# Fitting a minibinder to a Sphingobium nitroreductase

The surface in question, on a nitroreductase from Sphingobium subterraneum, is formed by helices, a short stretch of strand and nearby loops. It mixes charged side chains with hydrophobic ones. The binder has 86 residues, arranged as three helices and a tail. All structures and binding effects described here are computed predictions, not measurements.

Target sequence: MDIILKAAVRAPDHGRLAPWRLTVIEGAAREKLGQAYVNLKRRLSPDQPSFDQGKELMKAFRAPTIIAVGVSIQEDHKVPAVEQIVAAGAAVQNMFLAAHALGLGAMWKTGDLAYDDNMKSLLGLKASDAIVALLFVGTPPKLPPAPVAELKGCVSWL

Starting binder: SAAQAFQTSRLLLEKLIKNVRDYMENSDLSEEDKSDLRRVLSRAERVLRILMRKGKLTKAEKEELYSLKDEYYAIAARNGASDDDN

A model of the two together, with the target as the first chain:
């Protein structure tokens, strides 16, 4: 875990703002994340008051460790907010590669929870801050590699 | 609250038990992995009975719940199941 967390802070960081806010969620603390998923589903689906709460709770238990990656945005700084967010994205990618190098599996999830003000508050973030990742870290699955991405339509030359 | 804690623990245990039973029924597993899952199932069922009888779990019993979930996840992952199979 320490190697993964240290990889995050080695990311390029315009202005050296250290904008990333890392929250490690393990063991019993995953119940708080699970309840956040339940509460979100309730707010987003008022027409389904009897939705499967157990399914939502179990989303927090898909891995033994979750690293929530927030961005403490300085809106009044000369470095634009988008560059602060990109720096945190680079930190997440570093963590993803570090987990792989340690023989672990990682899943980079966001979804509606990453935009939820109650979730931001749970992480000690302001509403104007961002959550760029919920990184689920655990035993790697026994699956074939993902298909190779195509460059078609993504590259232009000047 | 105590009511929320009870409900959370119950739902997690019930989902774990169901997932383990379904996985054992629908998967080709080594005898060692089958034995490990039977142990996970038996332990989870016992923790659920404690919860239903006492209305709450001790810290040690909650740690056992999480350990059982993590053990199931690890067995499922090494046999090719996705994270969503938890």
């Amino acid at each position: 875990m320490d190697i993964i967390l240290k990889a995050a802070v080695r990311a390029p960081d315009h202005g050296r703002l250290a904008p990333w806010r890392l929250t490690v969620i393990e063991g019993a603390a995953r119940e708080k994340l699970g309840q956040a998923y339940v509460n979100l589903k309730r707010r987003l689906s008022p027409d389904q008051p009897s939705f499967d709460q157990g399914k939502e709770l179990m989303k927090a238990f898909r891995a033994p460790t979750i690293i929530a990656v927030g961005v403490s945005i300085q809106e009044d700084h000369k470095v634009p907010a988008v560059e602060q967010i990109v720096a945190a994205g680079a930190a997440v990618q570093n963590m993803f590669l570090a987990a792989h190098a340690l023989g672990l599996g990682a899943m980079w999830k966001t979804g509606d929870l990453a935009y939820d003000d109650n979730m931001k508050s749970l992480l000690g973030l302001k509403a104007s801050d961002a959550i760029v990742a919920l990184l689920f870290v655990g035993t790697p699955p026994k699956l074939p590699p993902a298909p190779v991405a195509e460059l078609k339509g993504c590259v232009s030359w000047l | 609250s105590a009511a929320q804690a009870f409900q959370t623990s119950r739902l997690l245990l019930e989902k774990l038990i169901k997932n383990v039973r379904d996985y054992m029924e629908n998967s080709d597993l080594s005898e060692e992995d089958k034995s490990d899952l039977r142990r996970v199932l038996s332990r989870a069922e016992r923790v659920l009975r404690i919860l239903m009888r006492k209305g709450k779990l001790t810290k040690a019993e909650k740690e056992e719940l999480y350990s059982l979930k993590d053990e199931y996840y690890a067995i499922a992952a090494r046999n090719g199941a996705s994270d969503d199979d938890n």

Every change is made in the binder. The starting design, which has no reliably modelled position on the target, is the first running best.

## Design 1: L12Q, K69V

With L12Q in the first helix and K69V in the third, predicted binding is weaker. One position becomes polar and the other hydrophobic. Neither this binder nor its parent docks convincingly, so contacts cannot explain the result. The start remains the running best.

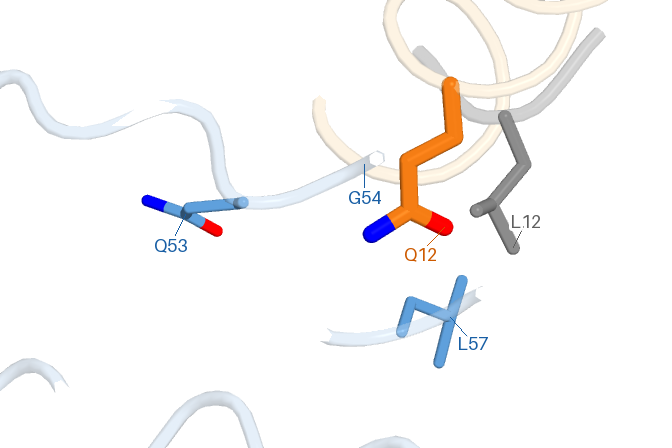
L12Q near target Q53, G54 and L57, with the old binder laid onto the new pose, the old side chain gray, the new one orange and target residues blue. Only one of the repeated predictions is pictured each time, with dashes for its possible hydrogen bonds; the text goes by what most predictions agree on, which may be fewer bonds.

## Design 2: L12M, Y66I, D70Q

L12M, Y66I and D70Q together are predicted to be damaging. The first helix gains a more flexible side chain, while the third loses an aromatic ring and a negative charge. The binder's placement is still uncertain, leaving the cause open, and the changes are dropped.

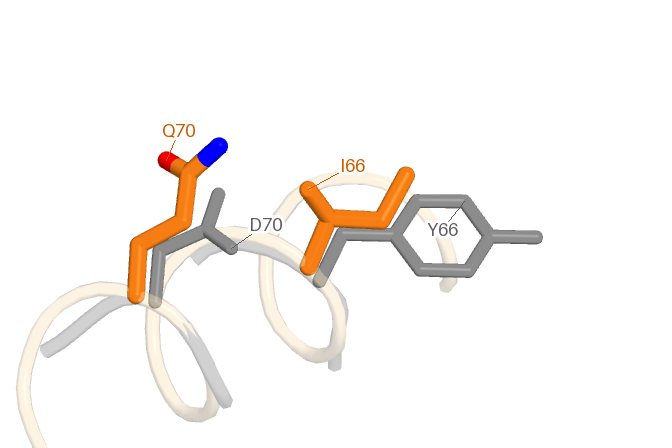
Y66I and D70Q, with the old binder laid onto the new pose and no target residue near enough to draw.

## Design 3: A74Y, D83G

Predicted affinity is lower with A74Y and D83G. These add bulk to the third helix and remove an acid from the tail. There is again no dependable interface to interpret, and the running best stands.

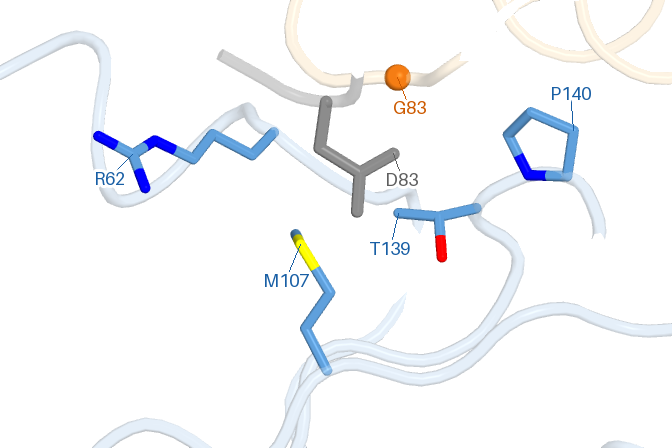
D83G with target R62, M107, T139 and P140.

## Design 4: K15S, K56A

The binder carrying K15S and K56A is predicted to bind more tightly. It also settles into a defined position. S15, in the first helix, lies against target G54 and M58, whereas A56, in a loop, has no lasting contact.

A small residue may let the helix approach the exposed backbone at target G54, where lysine could be crowded. Removing positive charge may also suit this lysine- and arginine-rich surface. Neither change is tested alone, and both enter the new running best.

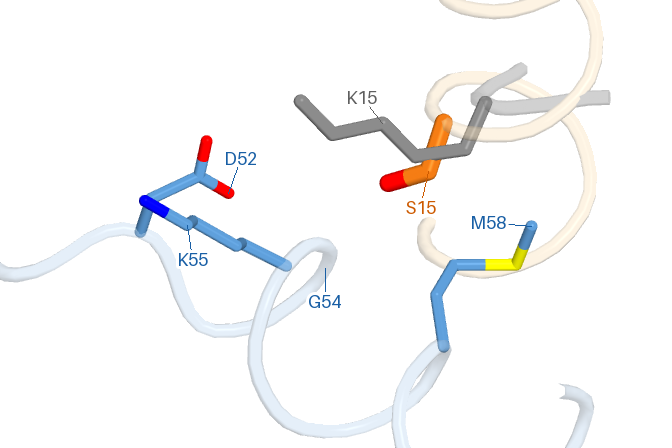
K15S with target D52, G54, K55 and M58.

## Design 5: L11F, K62E, D85G

Combining L11F, K62E and D85G has a strongly negative predicted effect. The binder no longer finds a reliable position. In the running best, L11 rests against target L57, and binder K62 forms a salt bridge with target E31. D85 in the tail pairs with target K59 and R62 and makes a backbone hydrogen bond to target K109.

K62E puts an acid where the partner is also an acid, and D85G removes the tail residue's charge while loosening its backbone. Either could plausibly cause the loss, though the three changes are not separated. None is kept.

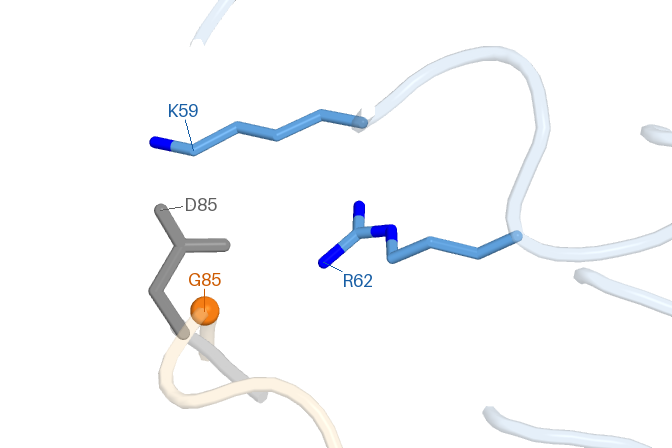
D85G with target K59 and R62.

## Design 6: S82L, N86D

S82L and N86D, both in the tail, are predicted to be advantageous. S82 has no persistent partner, but L82 reaches target M107, a natural hydrophobic match. N86 only grazes target K109, T110 and G111. D86 instead lies along target K59 and forms a salt bridge with target R62, which binder D85 gives up.

The gain may come from the new hydrophobic contact, from more negative charge beside a basic patch, or from both. This becomes the running best.

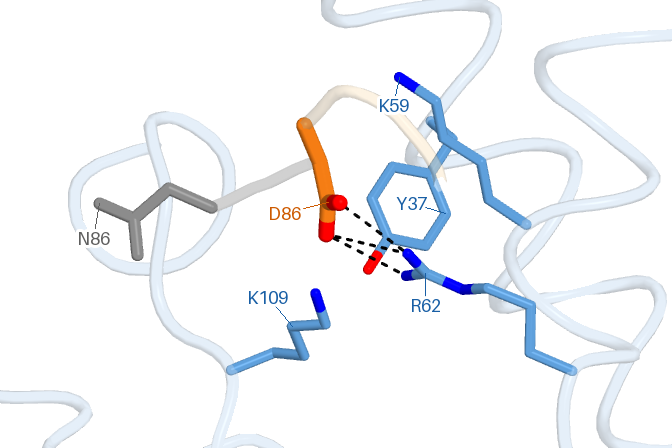
N86D with target Y37, K59, R62 and K109, the old binder laid onto the new pose.

## Design 7: Q4H, K69I, D83P

Predicted binding is much stronger with Q4H, K69I and D83P. At position 69 in the third helix, lysine and isoleucine both contact target M58 and F61. Isoleucine does so without bringing a charge to these hydrophobic side chains. Valine here gave no rescue in design 1, but it came with L12Q in a binder that had not docked.

H4 brushes target Q35, and P83 lightly meets target R62 and M107. Neither position had a stable contact before. Binder L82 now also leans on target R62, and D86 adds a salt bridge with target K109, perhaps because proline stiffens the tail. Credit cannot be assigned to one change, and all three join the running best.

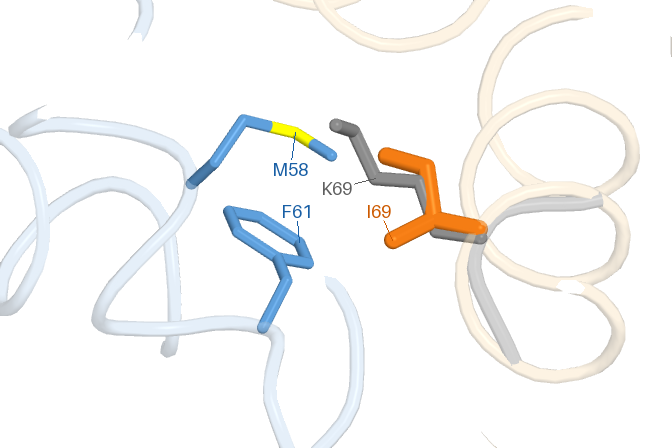
K69I with target M58 and F61.

## Design 8: L11V, Y73F

L11V and Y73F are predicted to be tolerated, with no clear gain. V11 still meets target L57, and F73 keeps the tyrosine's contacts with target M58, F61 and R62. This suggests the hydroxyl at 73 is dispensable. Elsewhere, binder P83 gains a backbone hydrogen bond to target R62, while L12 loses touch with target M58. The running best stays.

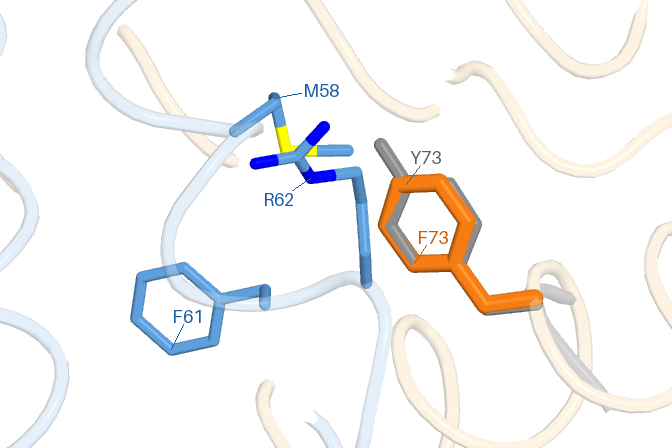
Y73F with target M58, F61 and R62.

## Design 9: H4Q, M24I, E25A

With H4Q, M24I and E25A, predicted affinity is about the same. Restoring glutamine removes the faint contact with target Q35. Positions 24 and 25, farther along the first helix, do not engage the target before or after. The changes are not carried forward.

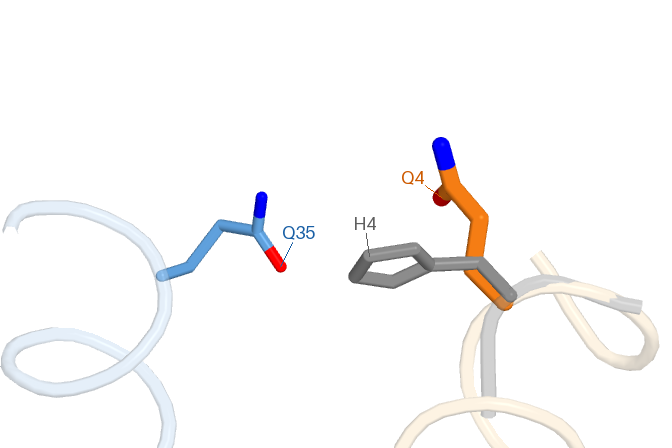
H4Q with target Q35.

## Design 10: H4Q, M24I

H4Q and M24I, without E25A, leave predicted binding essentially unchanged. The light touch on target Q35 again disappears, and I24 finds no partner. Both reversions suggest that histidine contributes little to the gain in design 7, pointing toward K69I, D83P or the pair. Design 7 remains the running best.

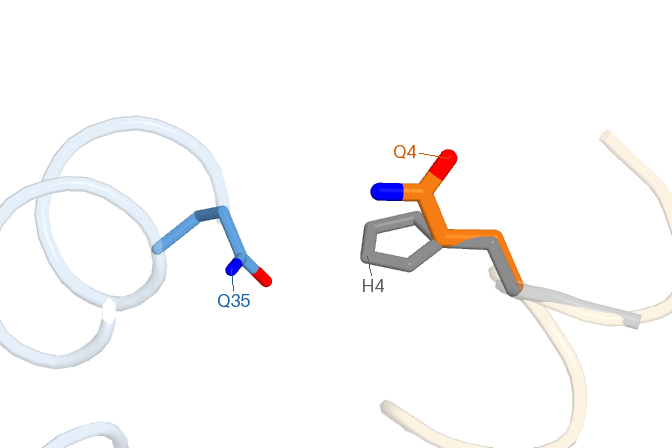
H4Q beside target Q35.

## Design 11: D70Y, G80V

The binder with D70Y and G80V is predicted to bind far more weakly. D70, in the third helix, forms a salt bridge with target R30 and sits against target P64. Y70 gives up that charge pair, contacting target R62, A63 and P64 and hydrogen-bonding to the backbone of target T139. V80 loses the glycine's slight contact with target K142.

The interface shifts as well. Binder S15, N19 and R78 gain contacts, but L12 separates from target E31, Y73 from target F61, and A77 from target T139. The lost salt bridge and the ring's bulk are likely culprits, although valine may also strain the loop. Both changes are discarded.

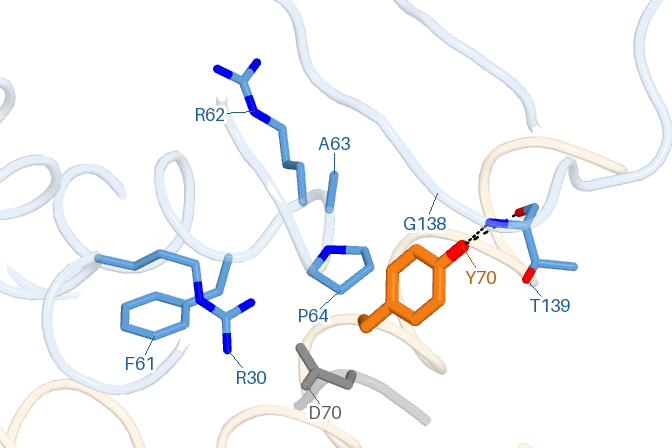
D70Y with target R30, F61, R62, A63, P64, G138 and T139.

## Design 12: L41S, R43K, A76L

The predicted effect of L41S, R43K and A76L is neutral. Positions 41 and 43 in the second helix and 76 in the third make no sustained target contact with either set of side chains, which probably explains the indifference. The running best is retained.

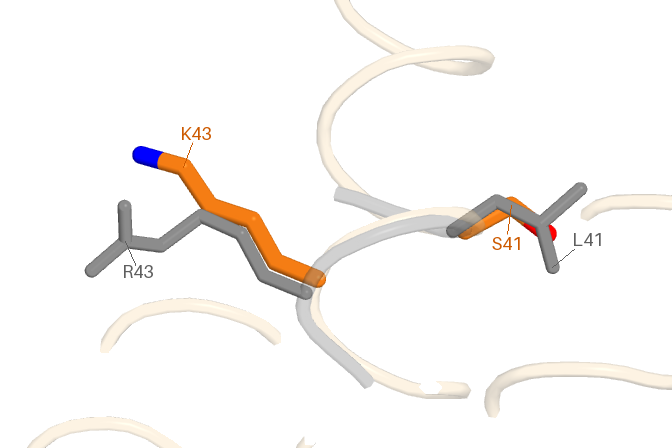
L41S and R43K, with no target residue close enough to show.

## Design 13: G80S, P83E

G80S and P83E make little difference to predicted affinity. S80 skims target P141 and L143 instead of K142, and E83 keeps only a marginal contact with target R62. Binder R78 replaces A77 in backbone hydrogen bonding to target K142, bringing like charges close, and L82 leaves target R62.

Neither glycine at 80 nor proline at 83 therefore seems essential. That makes K69I the likeliest source of the gain in design 7, though it is never isolated. These changes are not adopted.

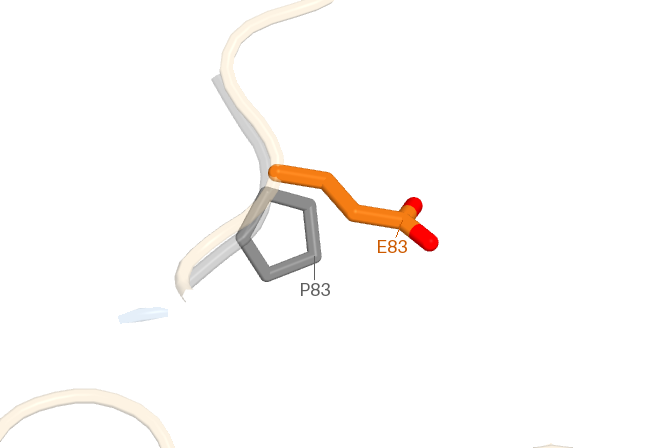
P83E, with no target residue within drawing range.

## Design 14: L11F, Y66R

L11F with Y66R is predicted to bind about as tightly as the running best. F11 keeps target L57 and also reaches target Q53. Y66 covers target G27, A28, E31 and F61 and hydrogen-bonds to E31. R66 still lies against G27, A28 and F61, and forms a salt bridge with E31.

Arginine thus appears able to supply both a long contact surface and a partner for the acid. Any benefit may be offset as binder T8 and L12 leave target E31 and S15 leaves target M58. Tolerance of F11 here also points toward K62E or D85G as the trouble in design 5. The running best is unchanged.

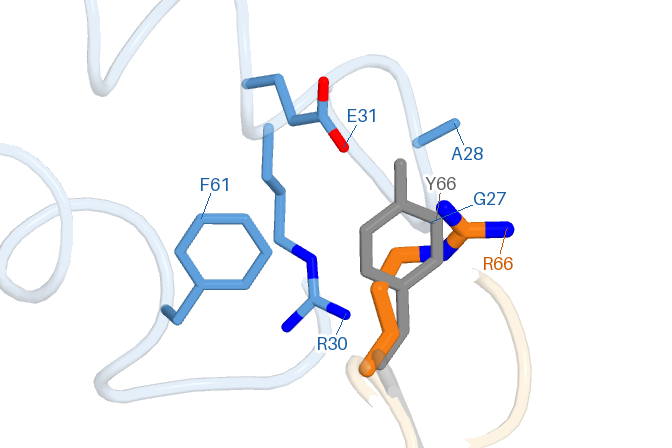
Y66R with target G27, A28, R30, E31 and F61.

## Design 15: A77S, P83K

Predicted binding holds level with A77S and P83K. S77 preserves the alanine's contact with target T139 and its backbone hydrogen bond with target K142, and adds hydrogen bonds to the backbone of target T139 and P140. K83 loses the proline's light contacts. Binder L82 also parts from target R62, and D85 loses a salt bridge with target K55. Gains and losses may cancel, and neither change is kept.

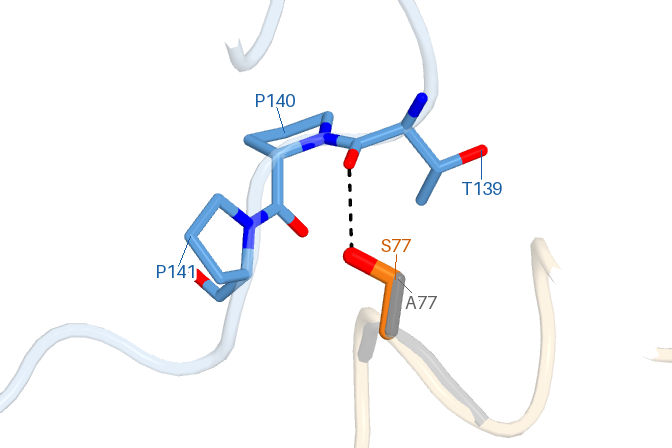
A77S with target T139, P140 and P141.

## What the target asks of a binder

Design 7 is the best overall, carrying Q4H, K15S, K56A, K69I, S82L, D83P and N86D. Its predicted binding is far stronger than the start's, and its interface is modelled with confidence.

Final binder: SAAHAFQTSRLLLESLIKNVRDYMENSDLSEEDKSDLRRVLSRAERVLRILMRKGALTKAEKEELYSLIDEYYAIAARNGALPDDD

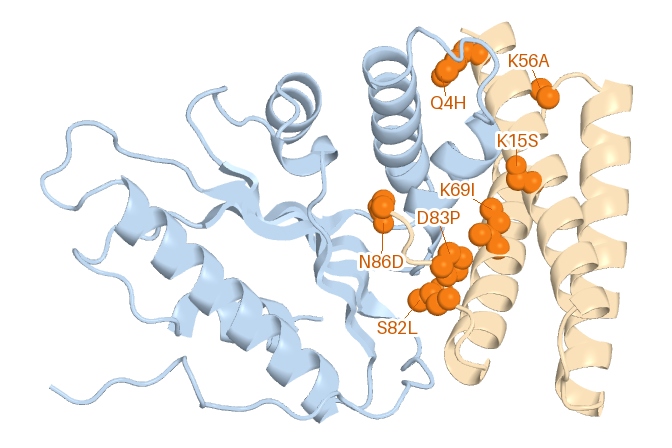
The whole final complex, with the target pale blue, the binder pale orange and side chains that differ from the start as orange spheres.

The predictions favor hydrophobic cover for target L57, M58 and F61, supplied by binder L11, L12, I69 and Y73. Position 11 accepts several hydrophobic sizes, and 73 accepts either tyrosine or phenylalanine. Small residues fit at binder 15, against target G54, and at 74 and 77, against target T139.

Around this core, the predictions favor complementary polar partners: tyrosine or arginine at binder 66 for target E31, and aspartate at 70 for target R30. In the tail, L82 covers target M107, D84 makes a backbone hydrogen bond to target K109, and D85 pairs with target K55. Binder D86 bridges target R62 and K109 and hydrogen-bonds to target Y37.

On the evidence of combined changes, the features to avoid are lysine at binder 15 or 69, an acid at 62, a bulky uncharged residue at 70, and loss of the acid at 85. Changes at positions that do not engage the target, such as 24, 41 and 43, bring no predicted gain.